Q: The target is a lysophospholipid acyltransferase family protein: MSLSFKALLKKPWVTTLGACLAAAYIGFVYRTSRWRKIDWHYPEAYWREKKPFIVCFWHNRLLMTCFAWQGPMPFHMLISAHGDGQLIAKTVGHYGIFTIPGSTSKGGTAALRIIMKTLKKGGVVGITPDGPRGPRFSVSEGTMTIAKLSGLDVLPVTFATSRRKILGSWDRFVLALPFSKGVLAWGAPIRFSDWQAPDAKEKFQTLLQERLTALSDYGDTECGVEPIKK

The starting minibinder is: MTPMEIEKKAQAKYLADNYDDFKALFDKNGVDFDEFRELFVKALADPDLMNDPAEDAYYALVLGNTEELIYYAKEFMEQQ

This is the structural model for those sequences.
């Protein structure tokens, strides 16, 4: 790829076009596939009361998860401020999903402030606990801090499809393919309140990791595909 | 008490319990820790005293980010 071609790919209109094409692709996958809603009574209880909560899903399950949100409250995804974050933000924006810019793994004060303000106003925040840098399938310290400070319930969510390509990226990104049997599944709320215990963060981390992986494994099995190994 | 009020109290206690470490950190960076702590702990206890730099310093403290803590502590002290 030439240097001038790379410079062209970084222009803002190229990102906007890429996001439009990505949004068109995920819309095509969604409309050509048959979807089972699994355990949607969990978020529906919160949606009905406009009760705020935290949504968690593994980074590799990002592509189709926006279709699992049908609540009345604004949904905000925590997205990296760097790299492909603008592409992702513009893509999900086509589906009415807001984004909160994150910071680097060493900084997070501004992002935490925005997240806490969003939650106080009745918004919902979606977090990929293993993003943006992994390691894959590992719940970050930042995720635990948000859950602790907010006191809010955490609801796992995932998607799975019968036709997919698993990319060789750090997160093993799931590229859903059209004409699939699909699953949009929610898990039981995690109502963790024992934050003052000495091992609270470790207990929460273990619980959330187990719940997220179990939900994704279940979705994959329901779609007739092998669960994704760590 | 709300989870945030509980955590603010915990962080005030954390500053006191680890006084020597924070004093060394602040001294290294040219910020008077004793003066900062006196004013900041008051801001943690009183929402009317919690301005934007104080809130950012609080979140930096919660995250364990010493570079941001010093940055926002300086901003907080400049506005006092």
């Amino acid at each position: 790829m030439s240097l001038s071609f790379k410079a062209l790919l970084k222009k803002p209109w190229v990102t906007t076009l890429g996001a439009c094409l990505a949004a068109a692709y995920i819309g095509f996958v969604y409309r050509t596939s048959r979807w089972r809603k699994i355990d949607w009574h969990y978020p529906e209880a919160y949606w009905r009361e406009k009760k705020p909560f935290i949504v968690c899903f593994w980074h590799n399950r990002l592509l189709m998860t926006c279709f699992a949100w049908q609540g009345p409250m604004p949904f905000h995804m925590l997205i990296s401020a760097h790299g492909d974050g603008q592409l992702i933000a513009k893509t999900v924006g086509h589906y009415g999903i807001f984004t909160i810019p994150g910071s680097t793994s060493k900084g997070g004060t501004a992002a935490l402030r925005i997240i806490m303000k969003t939650l106080k106003k009745g918004g919902v925040v979606g977090i990929t606990p293993d993003g943006p840098r992994g390691p894959r399938f590992s719940v970050s310290e930042g995720t635990m801090t948000i859950a602790k400070l907010s006191g809010l319930d955490v609801l796992p969510v995932t998607f799975a499809t019968s036709r997919r390509k698993i990319l060789g990226s750090w997160d093993r990104f799931v590229l859903a393919l059209p004409f699939s049997k699909g699953v949009l599944a929610w898990g039981a709320p995690i109502r963790f309140s024992d934050w003052q215990a000495p091992d609270a963060k470790e207990k929460f981390q273990t619980l959330l990791q187990e719940r997220l992986t179990a939900l994704s494994d279940y979705g994959d099995t329901e779609c007739g595909v092998e669960p994704i190994k760590k | 008490m709300t989870p945030m009020e509980i955590e603010k109290k915990a962080q005030a206690k954390y500053l006191a319990d680890n006084y020597d470490d924070f004093k060394a950190l602040f001294d290294k960076n040219g910020v008077d820790f004793d003066e900062f702590r006196e004013l900041f702990v008051k801001a943690l206890a009183d929402p009317d005293l919690m301005n934007d730099p104080a809130e950012d310093a609080y979140y930096a403290l919660v995250l364990g980010n010493t570079e941001e803590l010093i940055y926002y502590a300086k901003e907080f002290m400049e506005q006092q």

A: All structures and binding changes here are computed predictions, not experimental observations.

Q: What does Y59I, in the binder's third helix, do?

A: It is predicted to be very harmful. Y59 rests against target residues L112, R113, M116 and L149, whereas the isoleucine mutant cannot be placed reliably on the target. A shorter, branched side chain probably cannot span this patch as the ring does. The starting design remains the current lead.

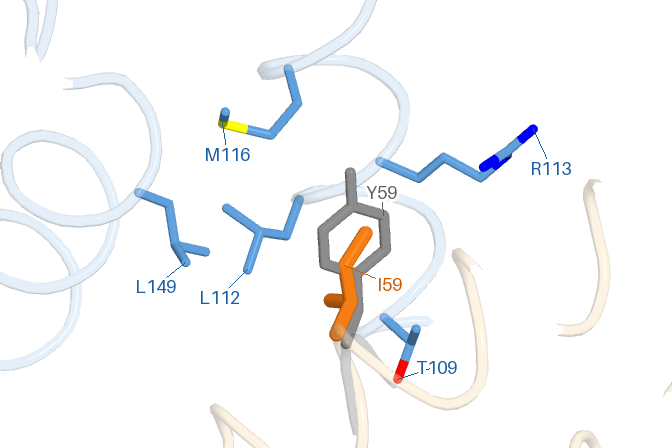
Y59I beside target L112, R113, M116 and L149, with the old side chain gray, the new one orange and target residues blue. In every panel, a dashed line is a polar contact in that particular model; the text counts only contacts that most of the models share.

Q: And Y59T?

A: This is also a large predicted loss, again with no dependable binding arrangement. Threonine keeps a hydroxyl, but that apparently cannot replace the ring's broad surface.

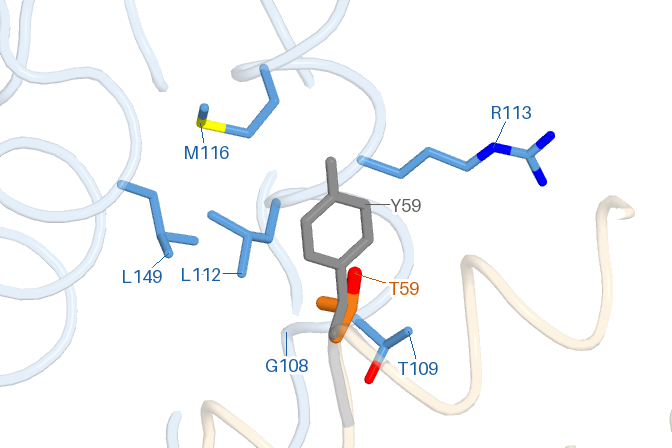
Y59T overlaid on the earlier pose, with target L112, R113, M116 and L149.

Q: What about N65Q, in a binder loop?

A: It is predicted to be harmless, with no real gain, and is not kept. Asparagine grazes target G107 and the longer glutamine grazes target T109, so neither amide seems to contribute much here.

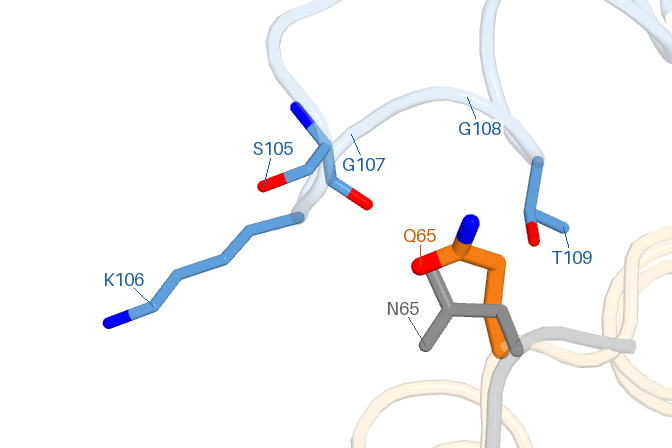
N65Q near target residues S105 through T109.

Q: How does Y59D fare?

A: It is predicted to weaken binding greatly. The tyrosine's contacts give way to an uncertain placement, plausibly because aspartate both removes the ring and brings a charge to largely nonpolar surface.

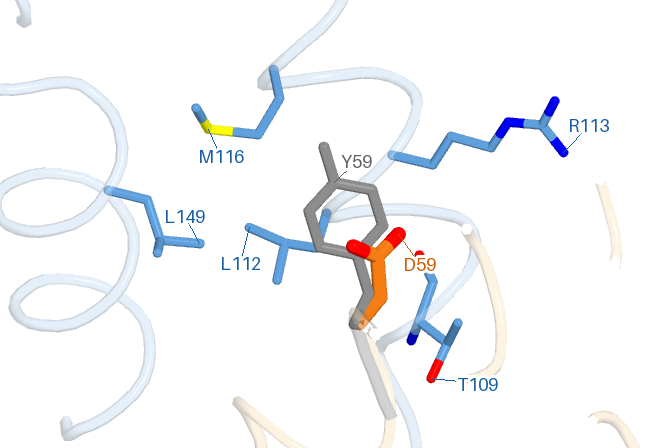
Y59D overlaid on the earlier pose, with target L112, R113, M116 and L149.

Q: What if P3A, in the binder's first helix, is paired with N65M?

A: The pair is predicted to be harmful and is dropped. P3 sits against target G151, while alanine only brushes target K148 and G151. M65 stays marginal, skimming target G108 and T109 instead of G107. Looser packing at position 3 may matter, but the two effects cannot be separated.

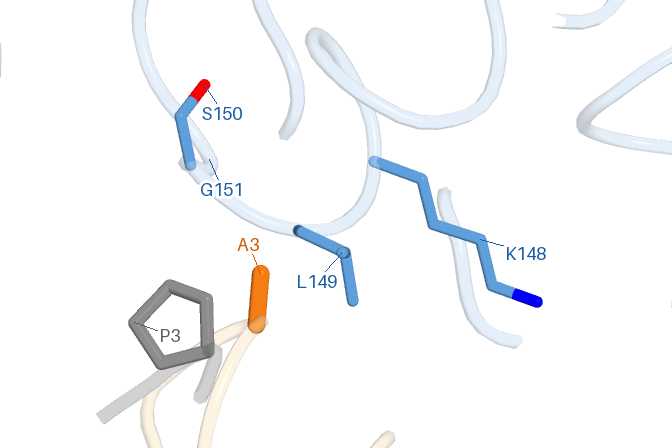
P3A beside target residues K148 through G151.

Q: What happens with I6K, also in the first helix?

A: It brings a predicted gain, and this mutant becomes the current lead. I6 lies against target Q196, but lysine has no lasting partner on the target. The contacts do not explain the gain, though a charged side chain may suit a position open to water.

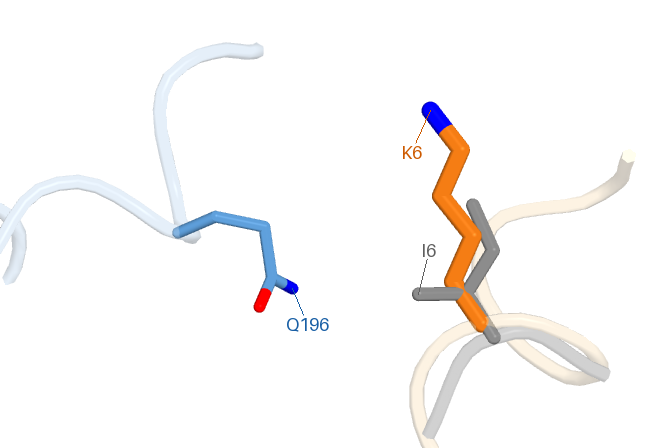
I6K with target Q196.

Q: And E68D, in the binder's fourth helix?

A: Predicted binding is essentially unchanged, so the current lead keeps E68. Glutamate hydrogen-bonds to target S105 and T109. The shorter aspartate gives up S105 but both bonds to and rests against T109, perhaps an even trade.

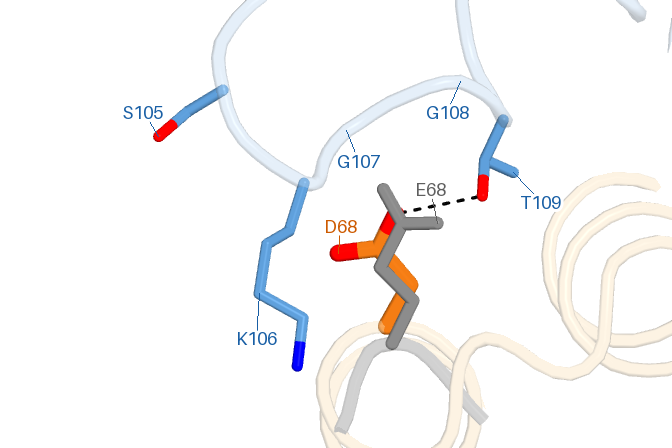
E68D near target residues S105 through T109.

Q: What does N65L do in the loop?

A: It is predicted to be very harmful and is discarded. In the current lead, N65 hydrogen-bonds to the backbone of target K106 and lies against G107. The mutant docks differently, with leucine meeting target L21 and Y25. Trading a polar contact for exposed hydrophobic surface may favor this other arrangement.

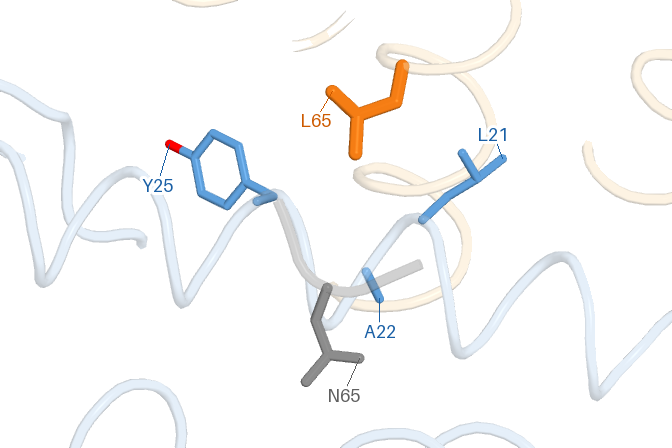
N65L with target L21, A22 and Y25, the old binder overlaid on the new pose.

Q: How about P3T?

A: The substitution is predicted to weaken binding, so proline stays. P3 contacts target S150 and G151, while threonine reaches only G151. Binder E68 gains packing and a backbone hydrogen bond at target T109, apparently without compensating. Proline's ring may simply fit this spot more snugly.

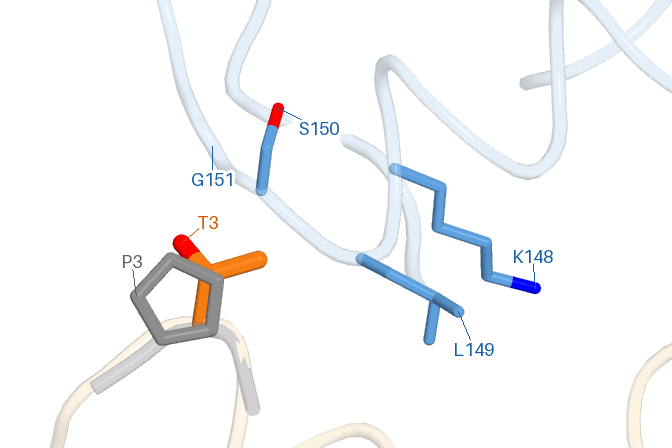
P3T beside target residues K148 through G151.

Q: What about F40Y, in the binder's second helix?

A: A large predicted loss follows, and F40 is retained. Neither ring contacts the target consistently, although binder M4 loses its packing against target L149. The added hydroxyl might disturb the binder's own fold, but the contacts leave the size of the loss unexplained.

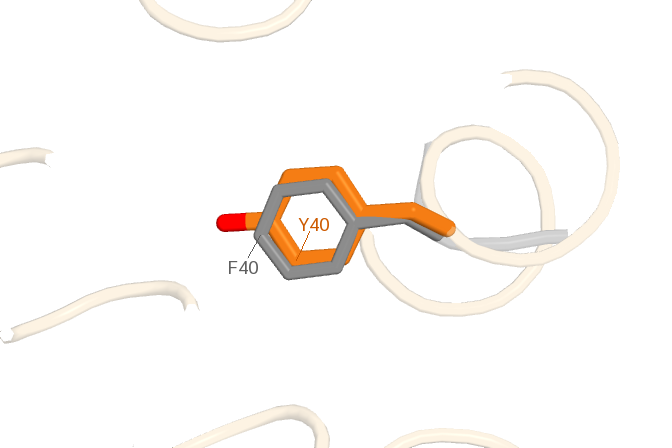
F40Y, with no target residue close enough to draw.

Q: And D56N, in the third helix?

A: It is predicted to strengthen binding and joins I6K in the current lead. Aspartate forms a salt bridge with target R113; neutral asparagine hydrogen-bonds to that arginine and lies against it. Binder E55 also gains packing there, while binder M4 shifts from target L149 to M116 and N65 loses its bond to target K106. With the binder's acidic D52 and E55 nearby, another negative charge may be unnecessary.

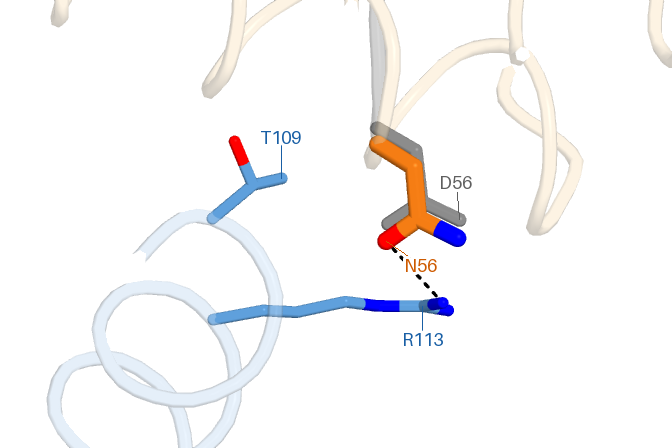
D56N with target T109 and R113.

Q: What do E55L and L63P do together in that helix?

A: They are predicted to be very harmful, and neither is kept. E55 forms salt bridges with target R113 and K117, and L63 nestles against target G108, T109 and L112. The mutant has no convincing bound position. Leucine removes the charge pairing and proline tends to break helices, so either or both could be responsible.

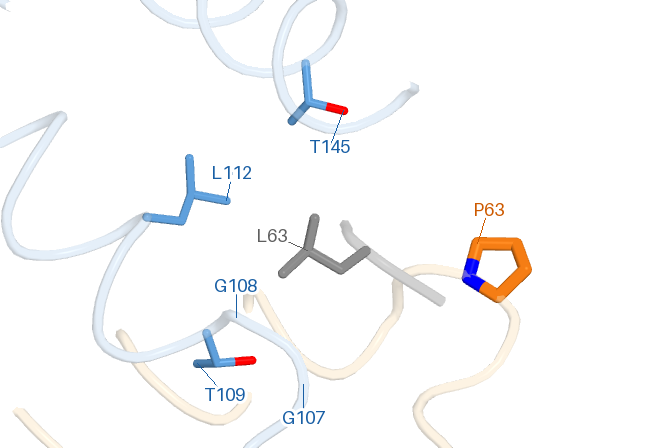
L63P overlaid on the earlier pose, with target G108, T109 and L112.

Q: What about Y58F, in the third helix, combined with E68D?

A: The combination is predicted to be helpful, and both enter the current lead. Y58 only grazes target L149, and phenylalanine makes no persistent contact. D68 keeps the hydrogen bond to target T109 and packs there instead of against K106 and G107. Binder M4 loses contact with target M116, and N56 its hydrogen bond to target R113. E68D alone is neutral in an earlier design, which hints at a role for Y58F, but the background differs and neither can take sole credit.

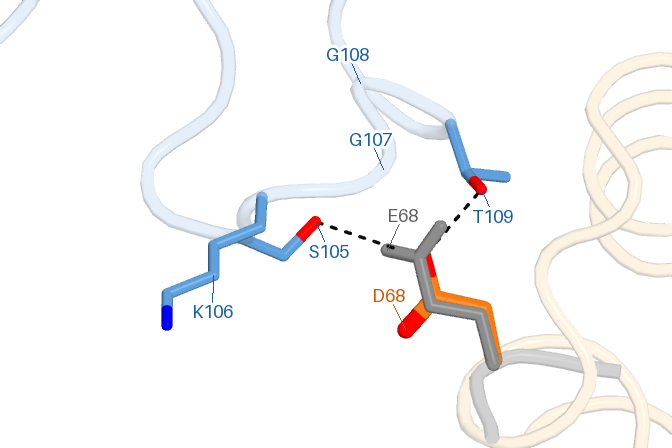
E68D near target residues S105 through T109.

Q: How does D52E, in the third helix, fare alongside D68N?

A: This mutant shows a predicted loss and is set aside. E52 preserves aspartate's packing and salt bridge with target R113. N68 still bonds to target T109 and adds packing and a backbone hydrogen bond at K106. Binder Y71 also meets K106, and the M4 and N56 contacts just lost return. These added contacts do not explain the loss, and neither substitution is isolated.

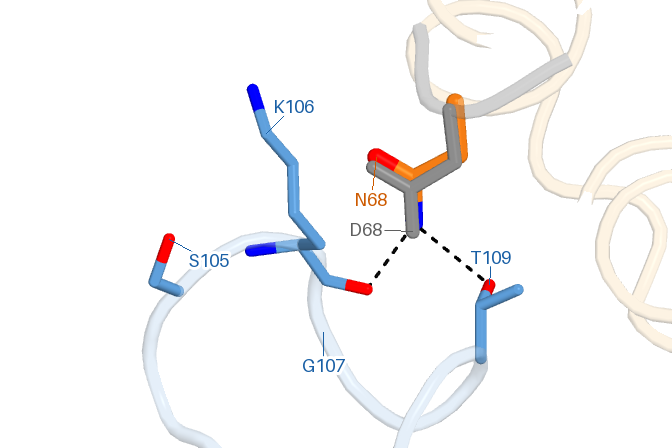
D68N with target S105, K106, G107 and T109.

Q: And A60V, in the third helix?

A: It is predicted to weaken binding sharply, so alanine stays. A60 just brushes target T109, whereas valine presses against it. Binder D68 loses its hydrogen bond and packing there, and binder Y72 loses its contact too, though N56 regains its bond to target R113. The extra bulk probably crowds the fourth helix away from T109.

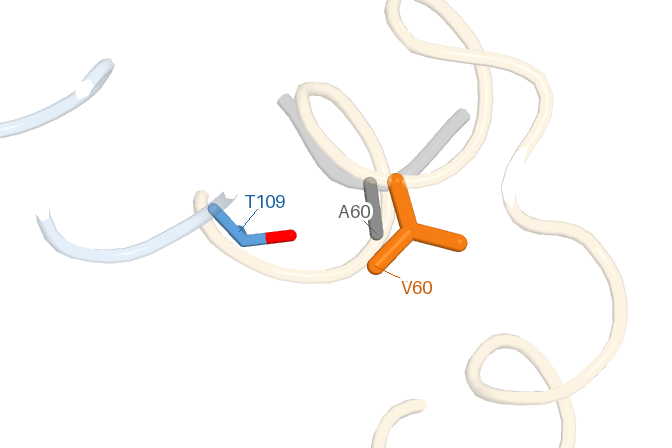
A60V with target T109.

Q: Which design is best overall?

A: The one carrying I6K, D56N, Y58F and E68D, a large predicted gain over the start with a confidently modelled interface: MTPMEKEKKAQAKYLADNYDDFKALFDKNGVDFDEFRELFVKALADPDLMNDPAENAFYALVLGNTEDLIYYAKEFMEQQ

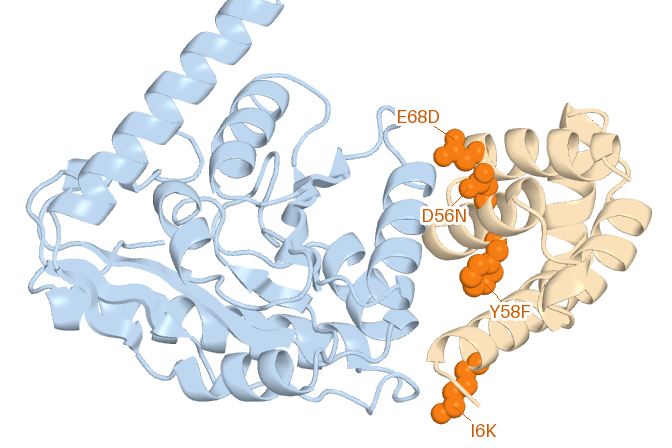
The final complex, with the target pale blue, the binder pale orange and side chains that differ from the start as orange spheres.

Q: What does this target want from a binder?

A: The predictions favor a large aromatic side chain at binder position 59, where tyrosine covers target L112, R113, M116 and L149. Around target R113, they favor the binder's acidic D52 and E55 with a neutral amide at 56. Target T109 is held by binder L63, Y72 and a hydrogen-bonding acid at 68, with a small residue at 60 apparently leaving them room. In the binder's first helix, P3 fits against target S150 and G151, E7 pairs with target K148, and lysine is preferred to isoleucine at 6.

The predictions argue against shrinking the binder's Y59, enlarging A60, replacing P3, putting leucine at 65 or tyrosine at 40, and combining E55L with L63P. They also show that extra contacts alone need not make a better design.